# Tuning a minibinder against a RimJ/RimL family N-acetyltransferase

The target is a RimJ/RimL family protein N-acetyltransferase from Alphaproteobacteria, or possibly one domain of it. The site consists of a strand near its N-terminus and the face of a neighbouring helix.

Target sequence: MTQIILETPRLILREIDIDKDINAWHDMMTDEETVRYIGGQTMDRAGAWRQMATVIGHQKVRGYGFWSVIEKSSGEFVGRVGPWFPEGWPEPEIGWTIHRNHTRKGYAKEAGAACVKYVFNTLSWRRVIHVIAEDNVASIKTAEAIGSKFLYSIDHLPPFGDVKCLAYGQVK

Starting binder, 69 residues: VTISGDGDDDGDAFYTVRVTDPNGNTVIGVLIVDADDDDDDDDDDDDERRRRIARRLARLAEYVRARLR

A model of the two together, with the target as the first chain:
Amino acid sequence: MTQIILETPRLILREIDIDKDINAWHDMMTDEETVRYIGGQTMDRAGAWRQMATVIGHQKVRGYGFWSVIEKSSGEFVGRVGPWFPEGWPEPEIGWTIHRNHTRKGYAKEAGAACVKYVFNTLSWRRVIHVIAEDNVASIKTAEAIGSKFLYSIDHLPPFGDVKCLAYGQVK
Amino acid sequence: VTISGDGDDDGDAFYTVRVTDPNGNTVIGVLIVDADDDDDDDDDDDDERRRRIARRLARLAEYVRARLR
């Protein structure tokens, strides 16, 4: 078994661990503002568990997936960030969700930028996108801060059906 | 424990810390140093920059070993 850990000045990105992460992951997904653009519904602990199992399955199938992001100074879970390419996505993406207690610290930018460099260098991706709801201004700003720009609109996204999303992205 | 690092073609430096247990389970830590990604970009000399990178690598190695336990 091989695990990957990314290190940035303030953060560790590691594979999710349900036993360690379920409480913080669930807590992150109970906040209505946090989930507004990623399905729109808060979830109970059983839902959070299923979401995490899906990420583990994606890691098994693709060899990569969302990482748990840990603040080095406190040891706290601050969010999930990582490469994501489930069936039906137009291209592989880097996505992010930050726990409400750790927003506005530049963590999505810091972790997202590290992930872009990782996928370009280690996974040999030639381009990366970010799938962003069209009215999610904060994530658009984060994508721009990482160095990405608008590429195209996404009107259909399996398994969700019709959507109003944008692909921001950049080329290696 | 194996630690390696090299500069790549993109101007970033990549360092890896690899630990494999007797059963063959491996954890690889990756530290990426951006050419201009230093929040403290004042007039620190090269020796201080190298010491900061070394401290990050040491902490990463410790973290990587802990993931195998």
């Amino acid at each position: 078994m091989t695990q990957i850990i990314l290190e940035t000045p303030r953060l560790i990105l590691r594979e999710i661990d349900i036993d360690k992460d379920i409480n913080a992951w669930h807590d992150m997904m109970t906040d209505e503002e946090t989930v507004r653009y990623i399905g729109g519904q808060t979830m109970d602990r059983a839902g959070a568990w299923r979401q995490m199992a899906t990420v583990i399955g994606h890691q098994k199938v693709r060899g990569y997936g969302f990482w748990s992001v840990i603040e080095k100074s406190s040891g706290e879970f601050v969010g999930r960030v990582g490469p994501w390419f489930p069936e039906g996505w137009p291209e592989p993406e880097i996505g992010w969700t930050i726990h409400r207690n750790h927003t506005r610290k530049g963590y999505a930018k810091e972790a997202g930028a590290a992930c872009v460099k990782y996928v370009f260098n280690t996974l040999s991706w030639r381009r990366v996108i970010h799938v962003i709801a069209e009215d999610n201004v904060a994530s658009i700003k984060t994508a721009e801060a990482i160095g990405s720009k608008f590429l195209y609109s996404i009107d259909h996204l399996p398994p969700f059906g019709d959507v109003k999303c944008l692909a921001y992205g950049q080329v290696k | 424990v194996t630690i390696s690092g090299d500069g790549d073609d993109d101007g970033d430096a990549f360092y890896t810390v690899r630990v494999t247990d007797p059963n063959g389970n491996t954890v690889i830590g990756v530290l990426i140093v951006d050419a201009d990604d230093d929040d403290d970009d004042d007039d620190d000399d090269d020796d201080e920059r190298r010491r900061r990178i070394a401290r990050r690598l040491a902490r990463l190695a410790e973290y990587v070993r802990a993931r195998l336990r």

Structures and outcomes alike are computer predictions, with nothing measured in a lab.

At the start, the binder's third strand pairs with target M1, Q3, I5 and E7 through backbone hydrogen bonds. The binder's helix lies over target I5, E7 and I12, while its second strand and a loop reach K117 and N121 on the target helix. Each step changes binder residues in the current lead, meaning the best design so far.

## The paired strands and their flanks

Step 1, D12E+F14N+I32A+R67K, is expected to reduce affinity. In the starting binder, D12 and I32 rest against target K117, F14 meets target N121, and R67 hydrogen-bonds to target Q3 while touching I5. The variant cannot be placed reliably, so its contacts are unknown. Shrinking two hydrophobic side chains plausibly costs packing, but no single change can be blamed. The starting design stays.

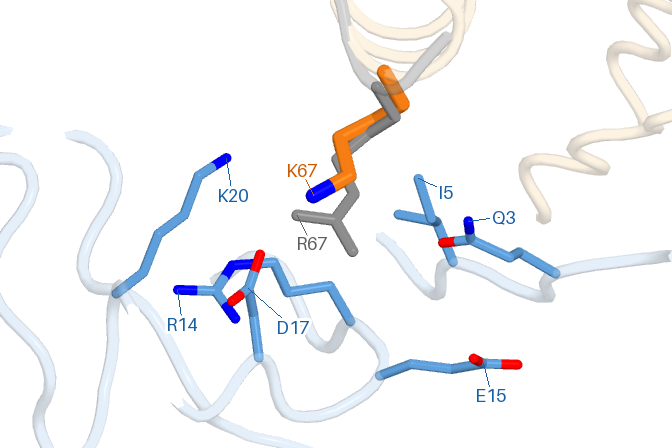
R67K, with the old side chain in gray, the new one in orange, and target residues including Q3, I5, R14 and K20 in blue. Each close-up shows one of several predicted models, with close polar atoms joined by dashes; the text counts only contacts that most of the models share.

With L31M in step 2, the modelled interaction gets stronger. Both side chains sit on the third strand and lie against target E7, so the contacts don't explain the gain. Flexible, unbranched methionine may simply fit better along the glutamate. This becomes the current lead.

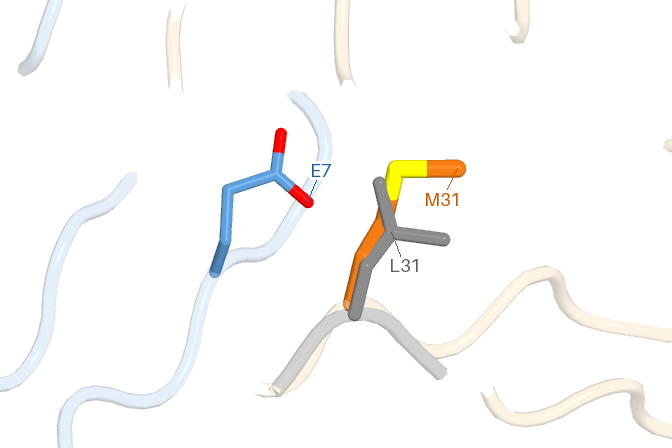
L31M beside target E7.

Step 3 combines D12N+I28R+V30I+L60F and is expected to enhance affinity. Binder I30 keeps valine's backbone bonds and its contact with target L6, and its extra carbon extends its reach to Y118. On the binder helix, F60 covers target I5, E7 and I12, where leucine meets only E7. Binder I32 also gains a backbone bond to target E7.

Meanwhile, binder N12 gives up a salt bridge that aspartate makes with target K117, and R28 loses contact with target T2 but keeps the strand pairing. Fuller hydrophobic packing at 30 and 60 is a reasonable explanation, though neither change is tested alone. All four carry forward.

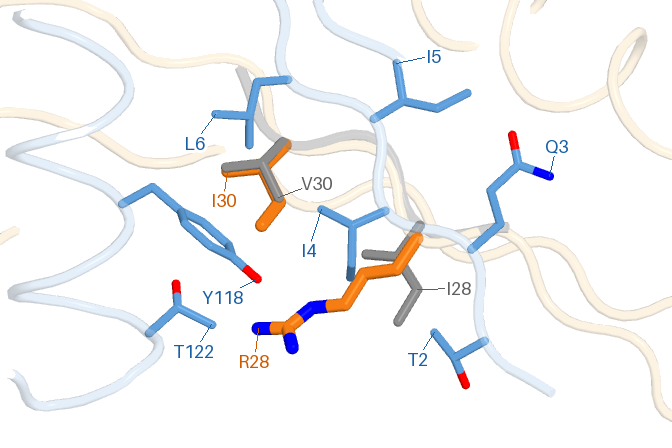
V30I and I28R with target residues including I4, I5, L6 and Y118.

In step 4, I32L+D37N+Y63F makes the modelled interaction much weaker, and the set is dropped. The contacts offer no explanation: binder 32 still bonds to target E7 and touches A114 and K117, binder 63 still covers target I5 and I12, and loop position 37 has no lasting partner either way. Altered branching, the lost charge or the missing hydroxyl could each matter.

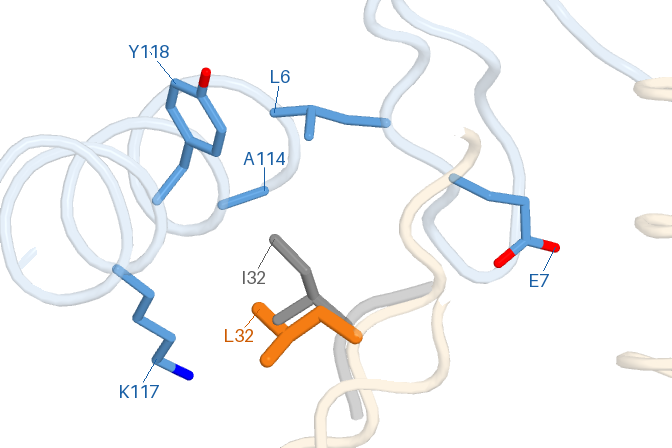
I32L among target L6, E7, A114, K117 and Y118.

## The binder's helix end and acidic loop

V64L+R67Q+R69Q, step 5, is expected to enhance affinity. Binder L64 reaches target I5, which the shorter valine does not steadily touch. R67 also lies on target I5, but brings a positive charge near target R14 and K20; neutral Q67 only grazes I5 and K20. Binder position 69 has no steady contact in either form.

Added packing and reduced repulsion are both plausible contributors. Elsewhere, binder I30 picks up target I4, while T26 loses its backbone bonds to target M1 and Q3, suggesting that this end of the pairing is dispensable. The variant becomes the current lead.

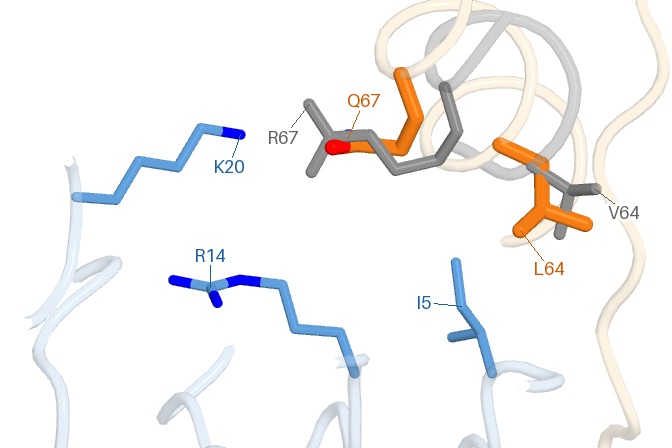
R67Q and V64L near target I5, R14 and K20.

Step 6, D41A, leaves predicted affinity about the same. Neither residue at this binder loop position holds a contact with the target, which fits the charge mattering little here. D41 stays.

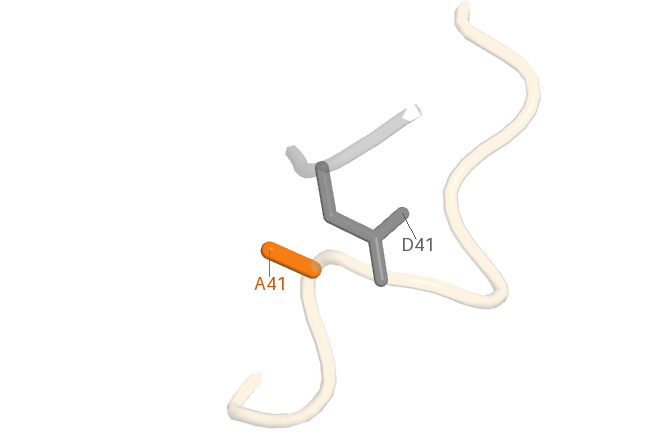
D41A, with no target residue close enough to draw.

## Packing on either side of the paired strands

For step 7, F14I+I32N+Q67Y, the modelled interaction gets far weaker. Binder I32 sits against target L6 and A114 and bonds to the E7 backbone; polar N32 loses all of that and touches K117 instead. Binder I14 merely brushes target N121, where phenylalanine covers both K117 and N121.

Binder Y67 does gain a hydrogen bond to target Q3 and contacts with I5 and R14, but the whole binder shifts and its D34 loses the salt bridge to target K117. The new contacts apparently cannot make up for a loosened hold on the target helix. None of the changes is kept.

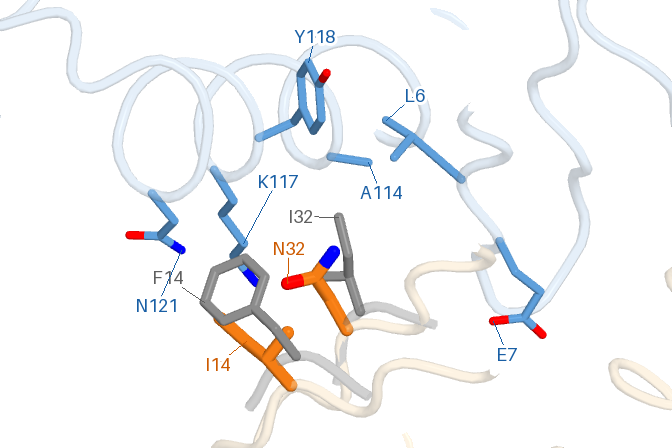
I32N and F14I with target residues including L6, A114, K117 and N121.

Step 8 tries R28F+D34N+F60L+L64M, which is expected to reduce affinity sharply. Neutral N34 cannot form the salt bridge to target K117. Binder L60 loses target I5 and I12, and M64 only skims I5, leaving that hydrophobic patch less covered. Binder F28 still lies on target I4, and backbone bonds to target M1 and Q3 return, but the longer pairing seems not to offset the losses. The current lead stands.

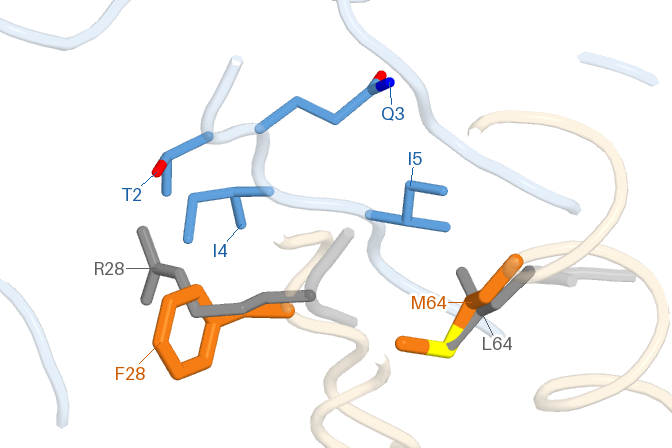
R28F and L64M alongside target T2, Q3, I4 and I5.

F60P alone is step 9, and the modelled interaction becomes much weaker. The ring that spans target I5, E7 and I12 is gone, and no dependable binding arrangement emerges. Proline also lacks the backbone NH that a helix uses for hydrogen bonding, so the damage may extend to the binder's own fold. F60 is retained.

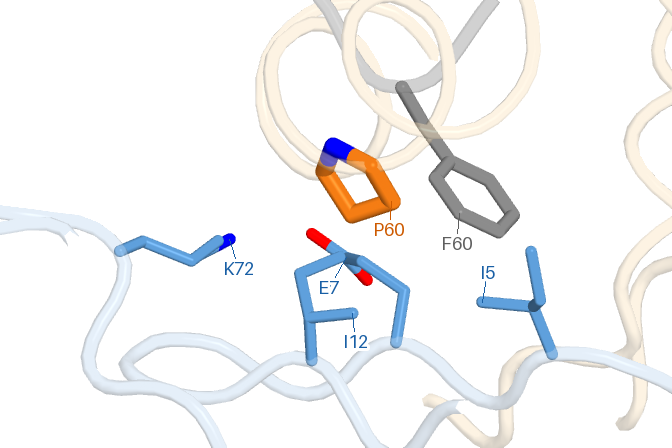
F60P laid onto the earlier design's pose, near target I5, E7, I12 and K72.

Step 10 makes I32L by itself and is expected to reduce affinity greatly. The backbone bond to target E7 and the contact with A114 survive, but leucine touches K117 in place of L6. Isoleucine branches at its beta carbon, a shape that favors strands and may fit this spot better. This change could also account for step 4, although the contact partners stay the same there, so shape is a safer inference than the loss of L6 alone. I32 stays.

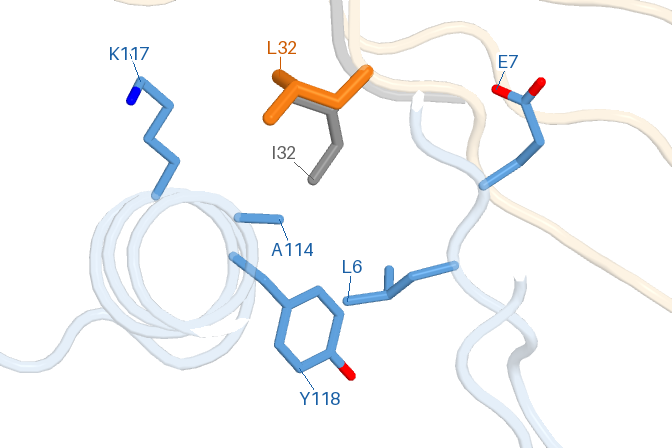
I32L with target L6, E7, A114, K117 and Y118.

## The rim along the target helix

With D6E+D34S+A35P in step 11, the modelled interaction gets stronger. On the binder's first strand, D6 hardly reaches target N121, whereas the longer E6 hydrogen-bonds to it. Binder S34 replaces the salt bridge to target K117 with a hydrogen bond. P35, like the alanine before it, has no steady contact, but it may stiffen the loop, where binder D37 now meets target P9. The contributions cannot be separated, and all three changes enter the current lead.

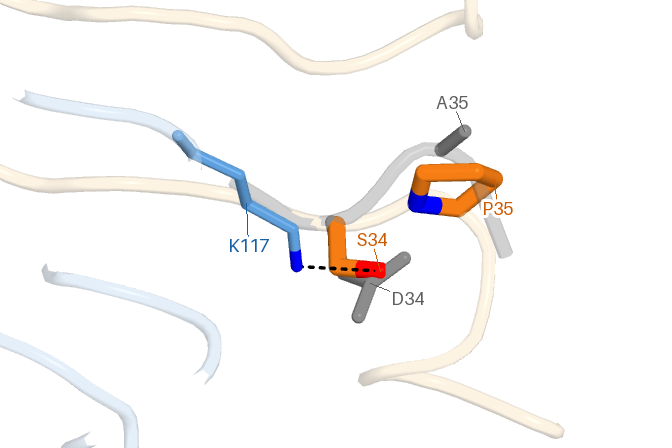
D34S and A35P near target K117.

## The start of the third strand and outlying positions

Step 12, G7E+R18E+R28Q+D45S, has little effect on predicted affinity. Binder positions 7, 18 and 45 have no steady target contact before or after. Binder Q28 still rests on target I4 but lacks the backbone bond that R28 makes to I5, a loss that seems tolerable in this combination. The current lead is unchanged.

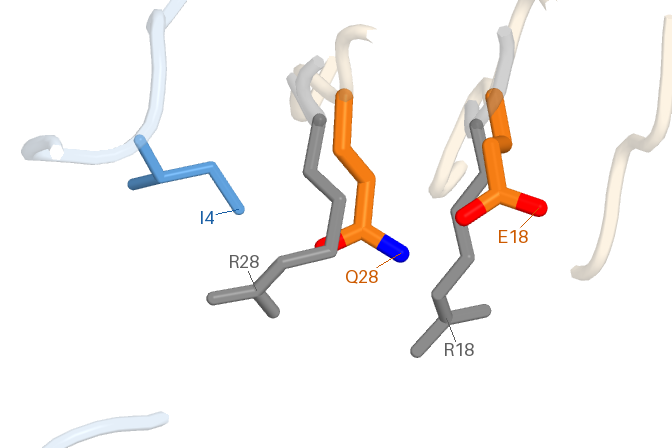
R28Q and R18E, with target I4.

R28T+G29A+M31L, step 13, is expected to reduce affinity substantially. Binder T28 leaves target I4 and I5 and makes a backbone hydrogen bond to Q3. A29 presses on target I4 and I5, which glycine only grazes, while L31 touches target E7 as methionine does.

On the binder helix, F60 and Y63 both lose target I5, and F60 and L64 now meet I4. The added methyl at 29 may crowd the interface and rearrange it, but that change is not isolated, and M31L also undoes an earlier gain. The set is discarded.

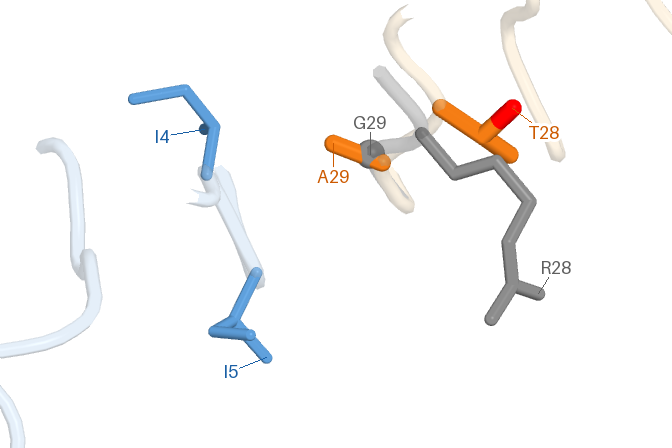
R28T and G29A beside target I4 and I5.

In step 14, E6M+N12D+R28M+S34E makes the modelled interaction far weaker. Binder M6 loses the hydrogen bond to target N121, and E34 scarcely reaches target K117, to which serine bonds. Binder I32 and D37 also lose target L6 and P9, respectively. M28 keeps arginine's contacts, and D12 gains a salt bridge to target K117. Offering that lysine more negative charge is apparently not enough when the surrounding fit suffers, and the changes are not kept.

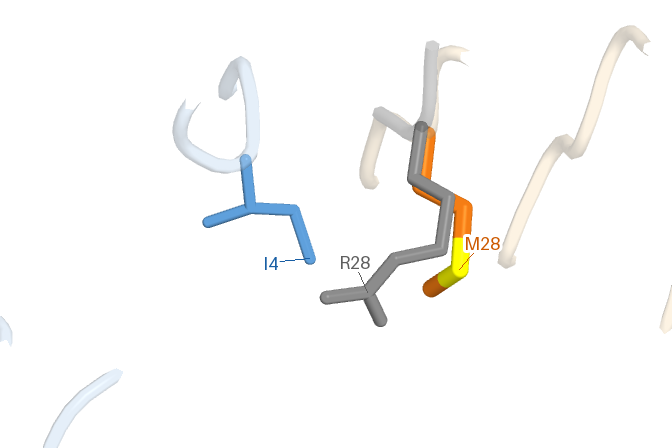
R28M next to target I4.

T16P, in step 15, is expected to reduce affinity. Neither residue has a steady target contact, yet binder E6 loses its hydrogen bond to target N121. Position 16 lies in the binder's second strand, where proline could distort the sheet and displace the neighbouring first strand. T16 remains.

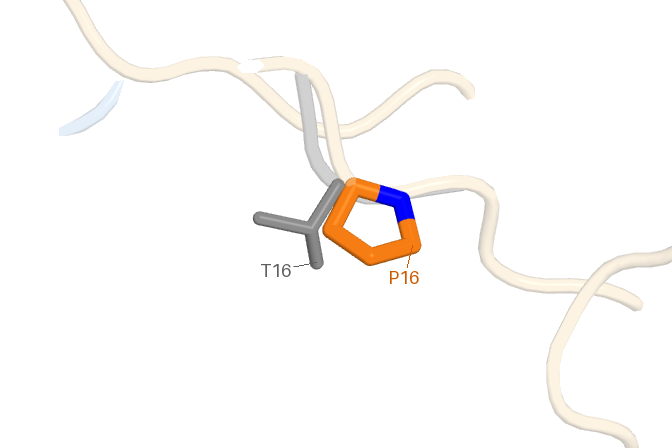
T16P, with no target residue near enough to show.

Step 16 repeats D41A on the current lead, and the modelled interaction is essentially unchanged. As before, neither aspartate nor alanine engages the target steadily, and the change is not adopted.

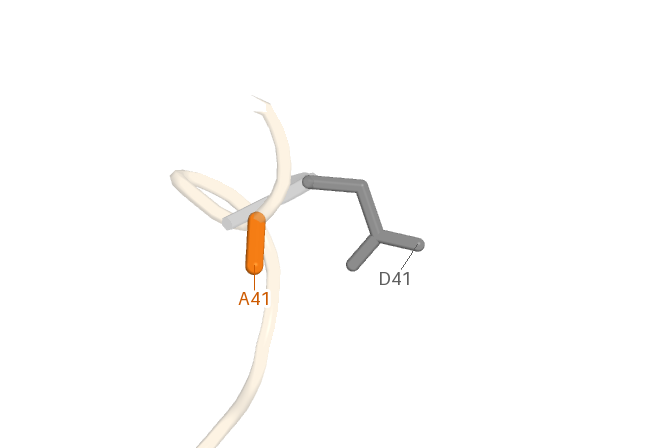
D41A, with no target residue within drawing range.

## What this target wants from a binder

The best design overall comes from step 11 and carries D6E+D12N+I28R+V30I+L31M+D34S+A35P+L60F+V64L+R67Q+R69Q. Its modelled interaction is far stronger than that of the starting design, and its interface is predicted with confidence.

Final sequence: VTISGEGDDDGNAFYTVRVTDPNGNTVRGIMIVSPDDDDDDDDDDDDERRRRIARRLARFAEYLRAQLQ

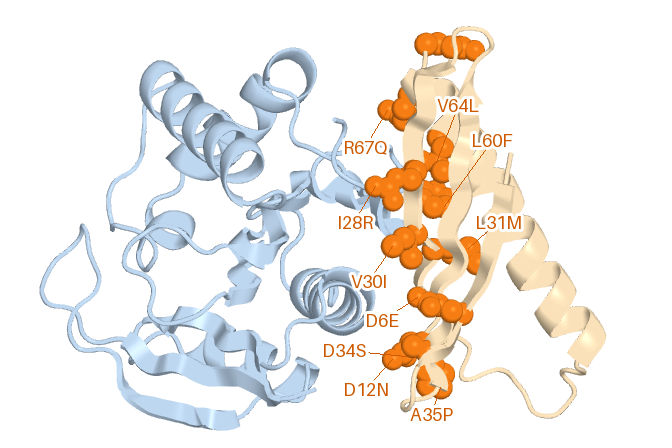
The whole final complex, with the target in pale blue, the binder in pale orange, and side chains that differ from the start as orange spheres.

The predictions favor a binder strand that pairs with the backbone of target I5 and E7. Isoleucines at binder positions 30 and 32 together cover target I4, L6, A114 and Y118, and methionine at 31 lies along E7. On the binder helix, the favored designs place aromatic F60 and Y63 over target I5 and I12, add L64 against I5, and keep position 67 neutral near target R14 and K20. Single changes support M31 and I32 over leucine; most other preferences are inferred from combinations.

At the target helix, the predictions favor aromatic F14 across target K117 and N121, with polar binder residues of suitable length around it: E6 for N121, and N12 and S34 for K117. Binder position 41 tolerates alanine, and positions 7, 18, 28 and 45 tolerate a joint change to other polar residues.

The predictions argue against leucine at binder position 32 and against proline in the second strand at 16 or the helix at 60, although the loop accommodates it at 35. More tentatively, they discourage shrinking the hydrophobic residues at 14, 32 and 60, enlarging G29, and gaining a salt bridge or extra backbone bonds at the cost of packing.